# Mutating a minibinder against a Colwellia DUF4258 protein

A phenylalanine on a target strand, its ring surrounded by binder side chains, is the landmark of this site. The target is a DUF4258 domain-containing protein from Colwellia, possibly just one domain of it, and the binder has 78 residues. Every structure and effect here is computed, and none is measured.

Target: MYTNHALVRMQQRAISQSTIEALLEFGEIEFHRGCEVFSLRKSICKKLIKLKIISKSLFEKLNGTYVIMKGDLVITVGHRYRRFKRSRK

Starting binder: MKELRELLEEKFKDRFEFESSSSGRFSYSKGKNQYALRVIKIKGKLVLWSAAATPDAKNESLFKEFISAVEEFIKEEN

Predicted starting complex, target first:
């Protein structure tokens, strides 16, 4: 289930529902401000590709993307050190 | 995964608040301390994919007991 905030961030940051579902299925969990943060390290993504569990194209979408959960609720989504920060300057 | 959820709830019901469970994701809290596990199935076998706790909880015996119970379940199911 998604908050309105999470839906807005998905659109703003071009993060698909399929990308989020993959993070929730295969992501590692960290705690931040009382919420669960799901993300995948690059090394783990490469392992999943070798095992043929995810595609190379899905890896490119997952790389640097995170999901923040509270219980069963998606609170927000984003990119860690967003690529557009480097594109900005 | 329903069986693992039921096991964890029965074994730890007095020591944790059970926050959520879906498809091998298990979240718990005790006061300010939070714990989460992710169990997934790879090639038909269960794997403890991720285990996390808030910083103050990482070294507590309760977290280790929780992990051990999950690992024992996985061993028996595989």
């Amino acid at each position: 289930m998604y908050t309105n905030h999470a839906l807005v961030r998905m659109q703003q940051r071009a993060i698909s529902q399929s990308t989020i579902e993959a993070l929730l299925e295969f992501g590692e969990i960290e705690f931040h401000r009382g919420c669960e943060v799901f993300s995948l390290r690059k090394s783990i993504c490469k392992k999943l590709i070798k095992l043929k569990i995810i595609s190379k194209s899905l890896f490119e979408k997952l790389n640097g993307t995170y999901v923040i959960m509270k219980g069963d609720l998606v609170i927000t989504v984003g990119h860690r050190y967003r690529r557009f920060k480097r594109s900005r300057k | 995964m329903k069986e693992l959820r039921e096991l964890l709830e029965e074994k730890f019901k007095d020591r944790f608040e059970f926050e959520s469970s879906s498809s091998g994701r298990f979240s718990y809290s005790k006061g300010k301390n939070q714990y989460a596990l992710r169990v997934i199935k790879i090639k038909g076998k269960l794997v403890l994919w991720s285990a996390a706790a808030t910083p103050d909880a990482k070294n507590e015996s309760l977290f280790k007991e929780f992990i051990s119970a999950v690992e024992e379940f996985i061993k028996e199911e595989n």

Each variant is built on and compared with the template, the best design so far.

## Arg25 to Gln, Ile40 to Val, Ala52 to Leu

How does the binder fare with a mutation in each strand?

It scores far below the template, with no reliable pose. In the template, binder Arg25 forms salt bridges with target Glu36 and Asp72, lies against Phe38 and Met69, and hydrogen-bonds to the Gly71 backbone. Binder Ile40 touches target Phe26, and binder Ala52 meets target Ile29 and Phe31. Lost charge pairing or crowding could be responsible.

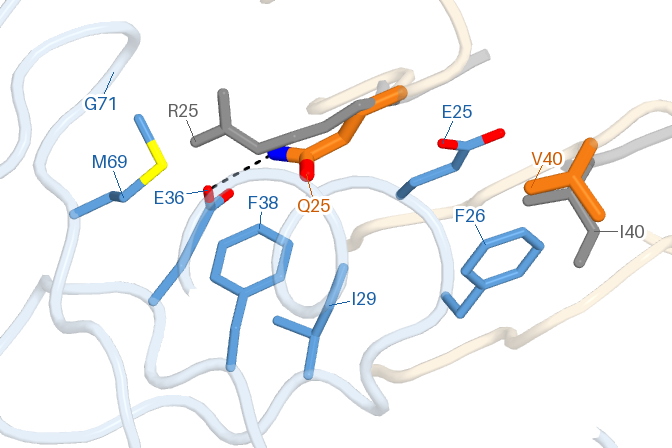
Arg25 to Gln and Ile40 to Val near target Glu36, Phe38 and Phe26, with old side chains gray, new ones orange and target residues blue. Only one of the repeated predictions is pictured each time, with dashes for its possible hydrogen bonds; the text goes by what most predictions agree on, which may be fewer bonds.

## Ser61 to Lys

What does lysine do in the binder's second helix?

It is predicted to be tolerated, and the template stays. Neither side chain makes lasting contact with the target.

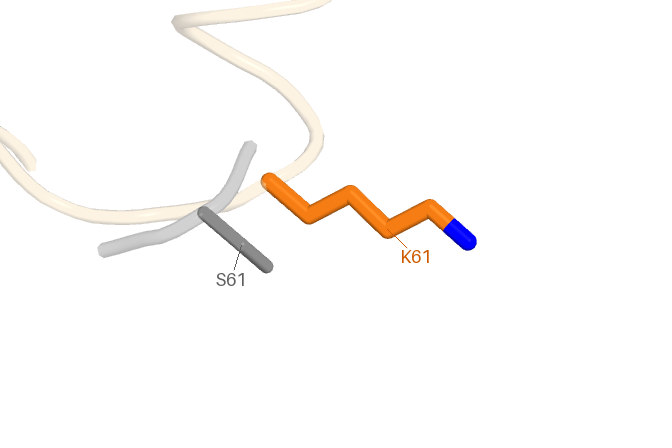
Ser61 to Lys, with no target residue close enough to draw.

## Ser20 to Ala, Arg25 to Glu, Arg38 to Val

What follows from replacing a loop serine and two strand arginines?

The variant ranks far lower and has no trustworthy pose. Binder Ser20 only grazes the target, but binder Arg38 hydrogen-bonds to the backbone of target Leu24 and Glu25, which valine's side chain cannot do. Glutamate at binder position 25 would probably repel target Glu36 and Asp72.

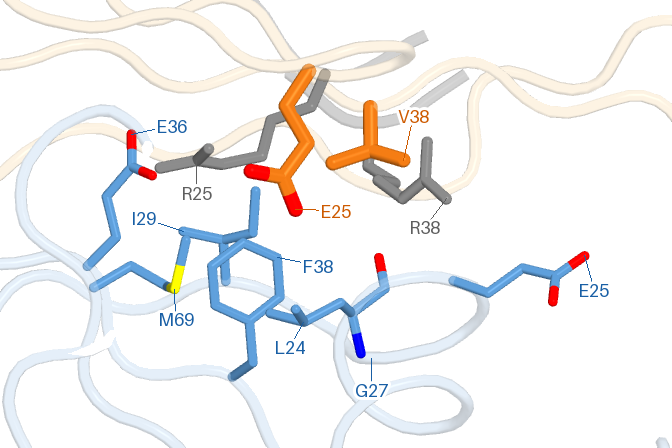
Arg25 to Glu and Arg38 to Val, overlaid on the template's pose near target Glu36, Leu24 and Glu25.

## Lys58 to Arg

Does the choice of basic residue matter in this binder loop?

The ranking is essentially level, so lysine stays. Neither residue steadily touches the target.

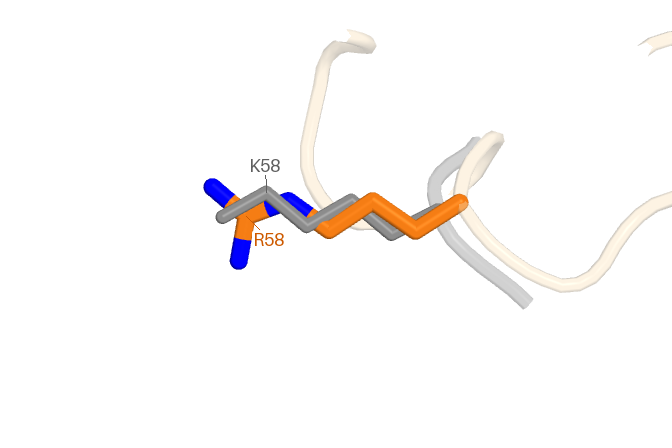
Lys58 to Arg, with no target residue nearby.

## Arg25 to Leu, Leu37 to Asp, Ala52 to Val

What happens when the binder's strands gain two hydrophobic residues and an acid?

The combination is predicted to be damaging, and its placement is uncertain. Leucine cannot reproduce binder Arg25's salt bridges, and valine adds bulk near target Phe31. Binder Leu37 only brushes target Ile29, so aspartate there may instead disturb the binder's fold.

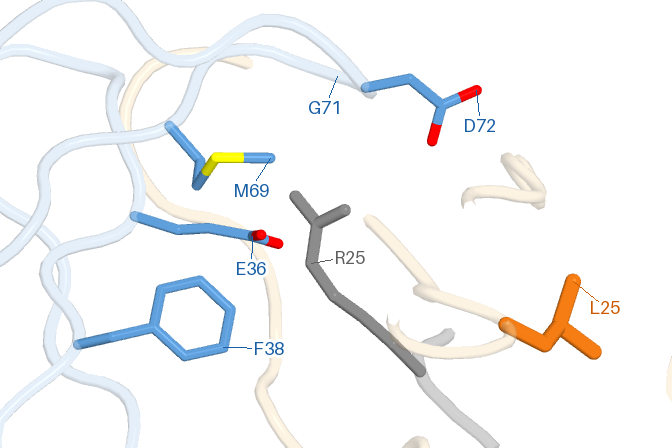
Arg25 to Leu, overlaid on the template's pose near target Glu36, Phe38 and Asp72.

## Ile42 to Arg

How does arginine fare in the binder's second strand?

This variant scores below the template, without a dependable pose. Binder Ile42 rests against target Ile53, and the lone mutation suggests that this hydrophobic spot suits a long, charged side chain poorly.

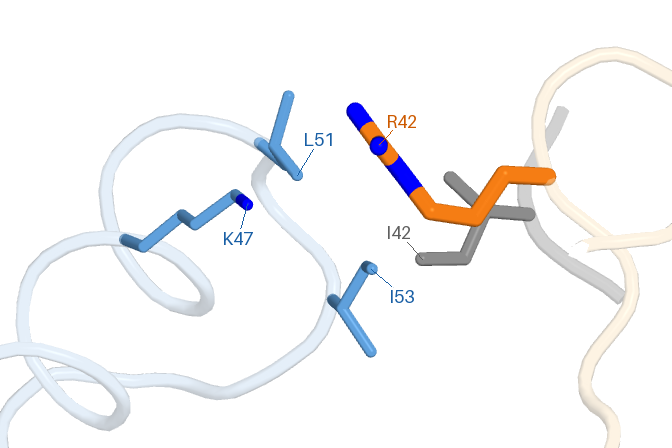
Ile42 to Arg near target Lys47, Leu51 and Ile53.

## Ser20 to Asn, Gln34 to Tyr, Ala36 to Arg

What is the effect of these larger binder side chains?

The variant is predicted to bind much more weakly, and no pose is convincing. Binder Gln34 lies against target Phe31 and hydrogen-bonds to the Gly34 backbone. Binder Ala36 fits among target Ile29, Phe31 and Glu36, where arginine may lack room, though its effect is not isolated.

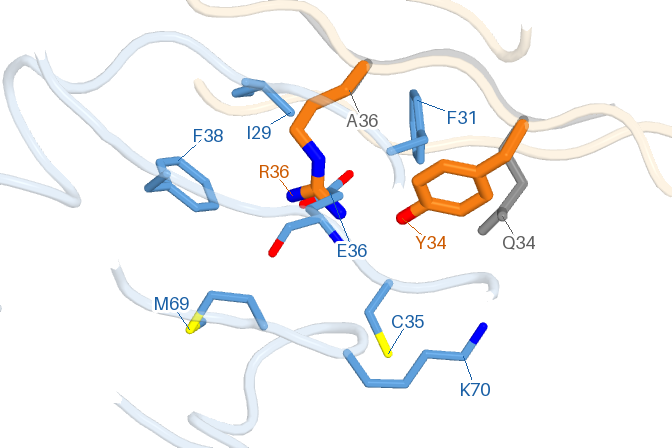
Ala36 to Arg and Gln34 to Tyr, overlaid on the template's pose near target Ile29, Phe31 and Glu36.

## Ala53 to Tyr

What does an aromatic ring do in the binder's third strand?

It is predicted to be tolerated but is not adopted. Both residues merely skim target Phe31, so the ring adds no real contact.

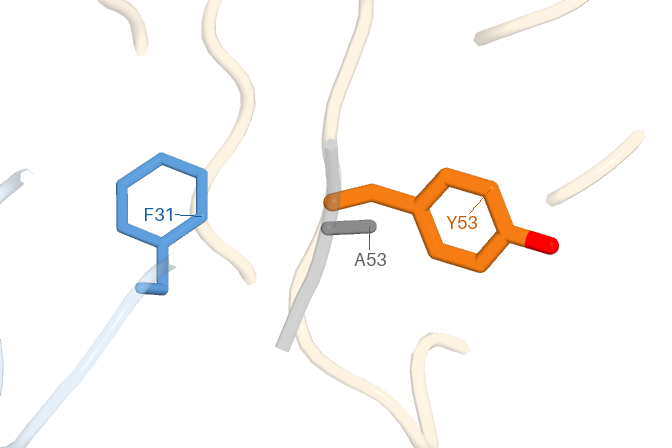
Ala53 to Tyr near target Phe31.

## Arg38 to His

How does histidine compare with arginine in the binder's second strand?

It is predicted to be advantageous, and this variant becomes the template. Binder His38 keeps the hydrogen bonds to the target's Leu24 and Glu25 backbone, adds one to Gly27, and extends its packing from Glu25 to Phe26 and Ile29. The compact ring may fit this helix end more closely.

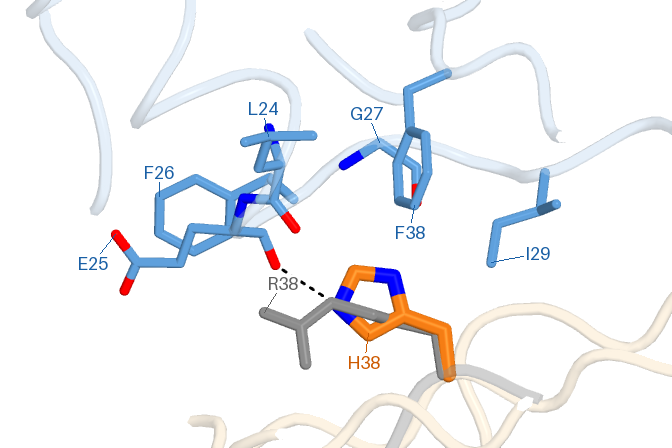
Arg38 to His near target Leu24, Glu25, Gly27 and Ile29.

## Lys43 to Gly, Trp49 to Tyr, Ser50 to Asn

What comes of mutating the binder's third strand and the preceding loop?

The variant ranks far lower, with no settled pose. In the template, binder Trp49 covers target Phe26, Ile44 and Leu48 and hydrogen-bonds to the Phe26 backbone, a role tyrosine may fill poorly. Binder Ser50 bonds to the target's Ile29 backbone and binder Lys43 leans on target Leu51, so any of the mutations could contribute.

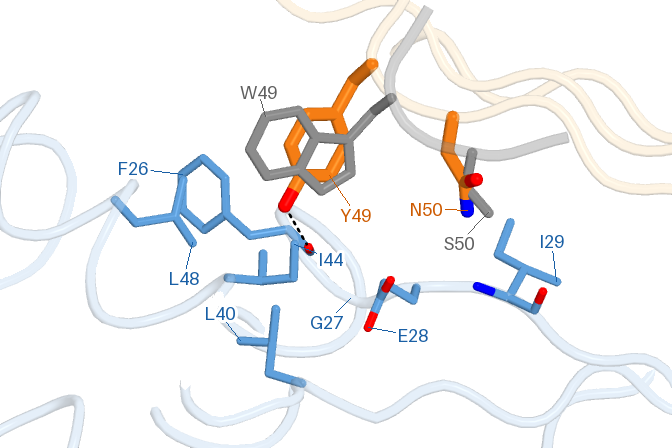
Trp49 to Tyr and Ser50 to Asn near target Phe26, Ile29, Ile44 and Leu48.

## His38 to Lys, Lys41 to Arg, Glu60 to Asp

How does the binder respond to lysine alongside two charge-preserving swaps?

It scores above the template, and all three mutations carry forward. Binder Lys38 still bonds to the target's Leu24 and Glu25 backbone but loses Gly27 and Phe26. Binder positions 41 and 60 make no steady target contact. Positive charge may suit the helix end, but the contacts do not explain the gain.

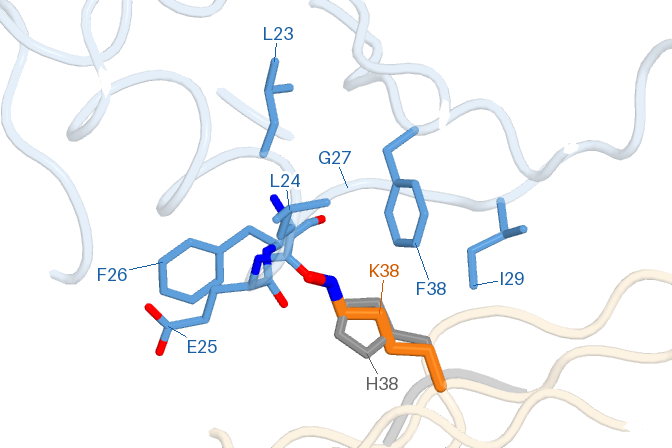
His38 to Lys near target Leu24, Glu25 and Ile29.

## Lys58 to Arg in the current template

Does this binder loop swap behave differently now?

It again scores about level and is left out. Both side chains remain clear of the target.

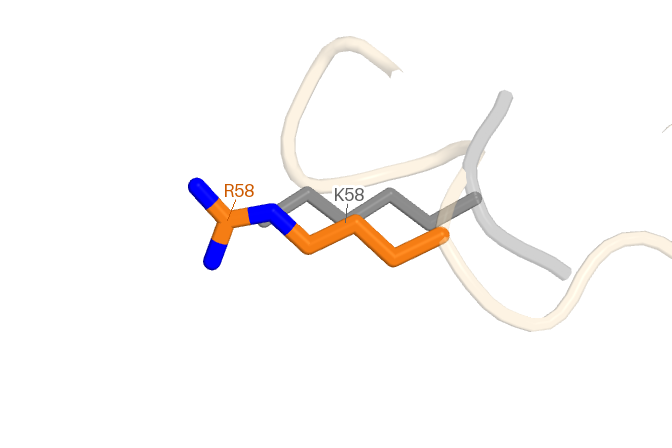
Lys58 to Arg, with no target residue in drawing range.

## Ala36 to Val, Lys38 to Arg, Ser50 to Val

What happens when two valines accompany arginine's return to the binder?

The variant is predicted to bind more weakly. Binder Val36 keeps alanine's partners, but binder Arg38 loses target Leu24 and Ile29. Binder Val50 gives up the hydrogen bond to target Ile29 and contact with Glu28. Binder Ala52 also loses target Ile29 and Phe31, perhaps because added bulk holds the chains apart.

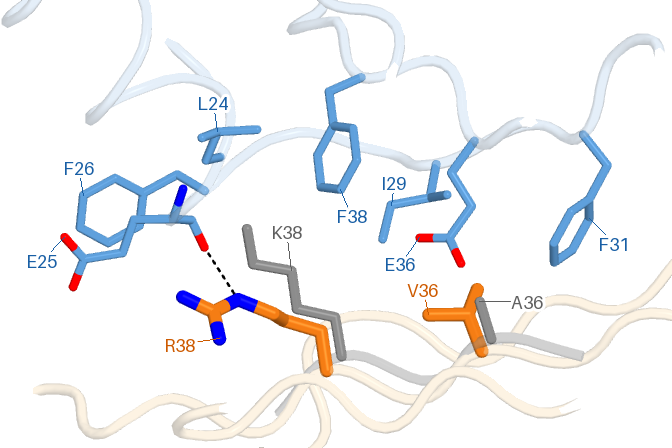
Lys38 to Arg and Ala36 to Val near target Glu25, Ile29 and Phe31.

## Phe16 to Val

What does a smaller hydrophobic residue do in this binder loop?

It ranks higher, giving a new template. Neither side chain steadily touches the target, but binder Ser21 replaces Ser20 in hydrogen-bonding to target Asp72, adding a backbone bond too. A small shift of the loop may explain the gain.

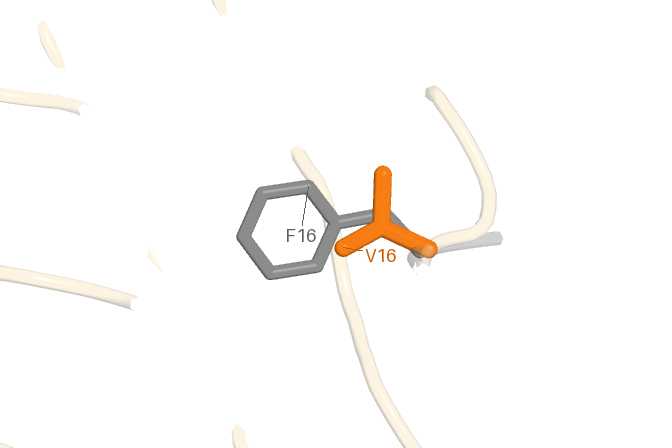
Phe16 to Val, with no target residue close by.

## Arg25 to Thr, Ala36 to Gly, Ala53 to Gly

How does shortening a side chain in each binder strand turn out?

It is predicted to be severely damaging. Binder Thr25 retains only target Phe38, losing the salt bridges and the Met69 and Gly71 contacts. Binder Gly36 scarcely reaches target Ile29 and Phe31, while binder position 53 still just skims Phe31. Glycines may also loosen the sheet.

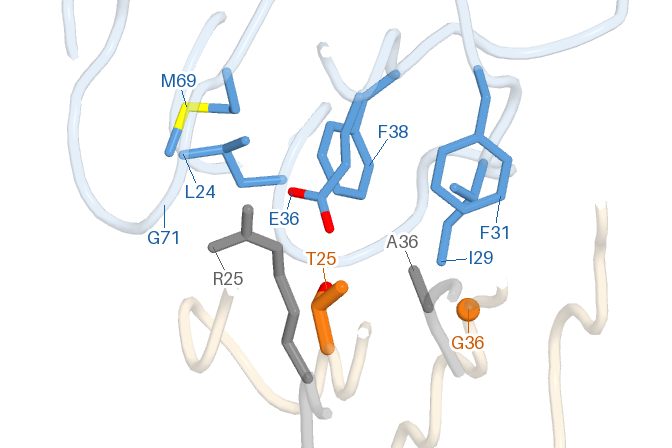
Arg25 to Thr and Ala36 to Gly near target Glu36, Phe38, Ile29 and Phe31.

## Glu19 to Ile, Lys38 to Gln, Ser50 to Asn

What follows from a loop isoleucine and two strand amides in the binder?

The variant scores far below the template. Binder position 19 stays peripheral. Binder Gln38 keeps its hydrogen bonds but stops packing against target Glu25 and Ile29, and binder Asn50 bonds to target Gly27 instead of Ile29. Binder Arg25, Ala36 and Lys43 lose target Met69, Glu36 and Leu51 respectively, suggesting a wider shift.

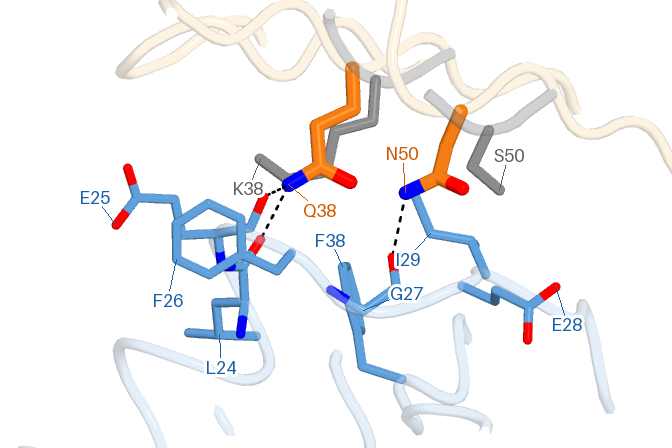
Lys38 to Gln and Ser50 to Asn near target Glu25, Gly27 and Ile29.

## What the predictions favor

The best design carries Phe16 to Val, Arg38 to Lys, Lys41 to Arg and Glu60 to Asp. It ranks far above the start, with a confidently modelled interface.

Final binder: MKELRELLEEKFKDRVEFESSSSGRFSYSKGKNQYALKVIRIKGKLVLWSAAATPDAKNDSLFKEFISAVEEFIKEEN

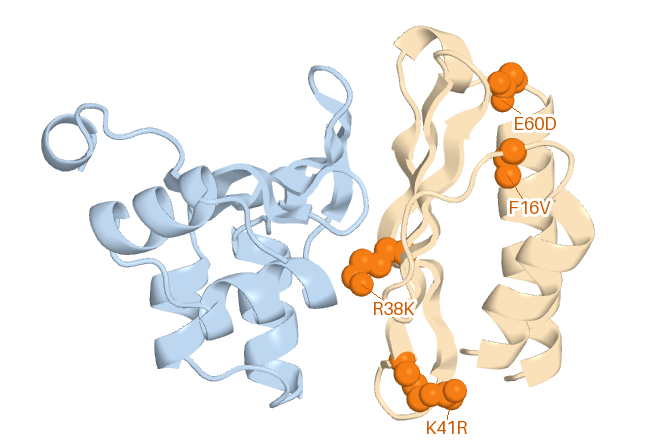
The final complex, with the target pale blue, the binder pale orange and mutated side chains as orange spheres.

The predictions favor arginine at binder position 25, between target Glu36 and Asp72, and lysine or histidine at binder position 38, bonding to the target's helix end. Hydrophobic binder Ile40, Ile42 and Trp49 cover the patch formed by target Phe26, Ile44, Leu48 and Ile53. Small binder Ala36, Ser50 and Ala52 sit close to target Ile29, with the alanines also meeting Phe31. Valine at binder position 16 appears to help indirectly, through Ser21.

The predictions argue against arginine at binder position 42. They also discourage removing binder Arg25 or Trp49 and resizing the small strand residues, although those mutations are tested only in combinations.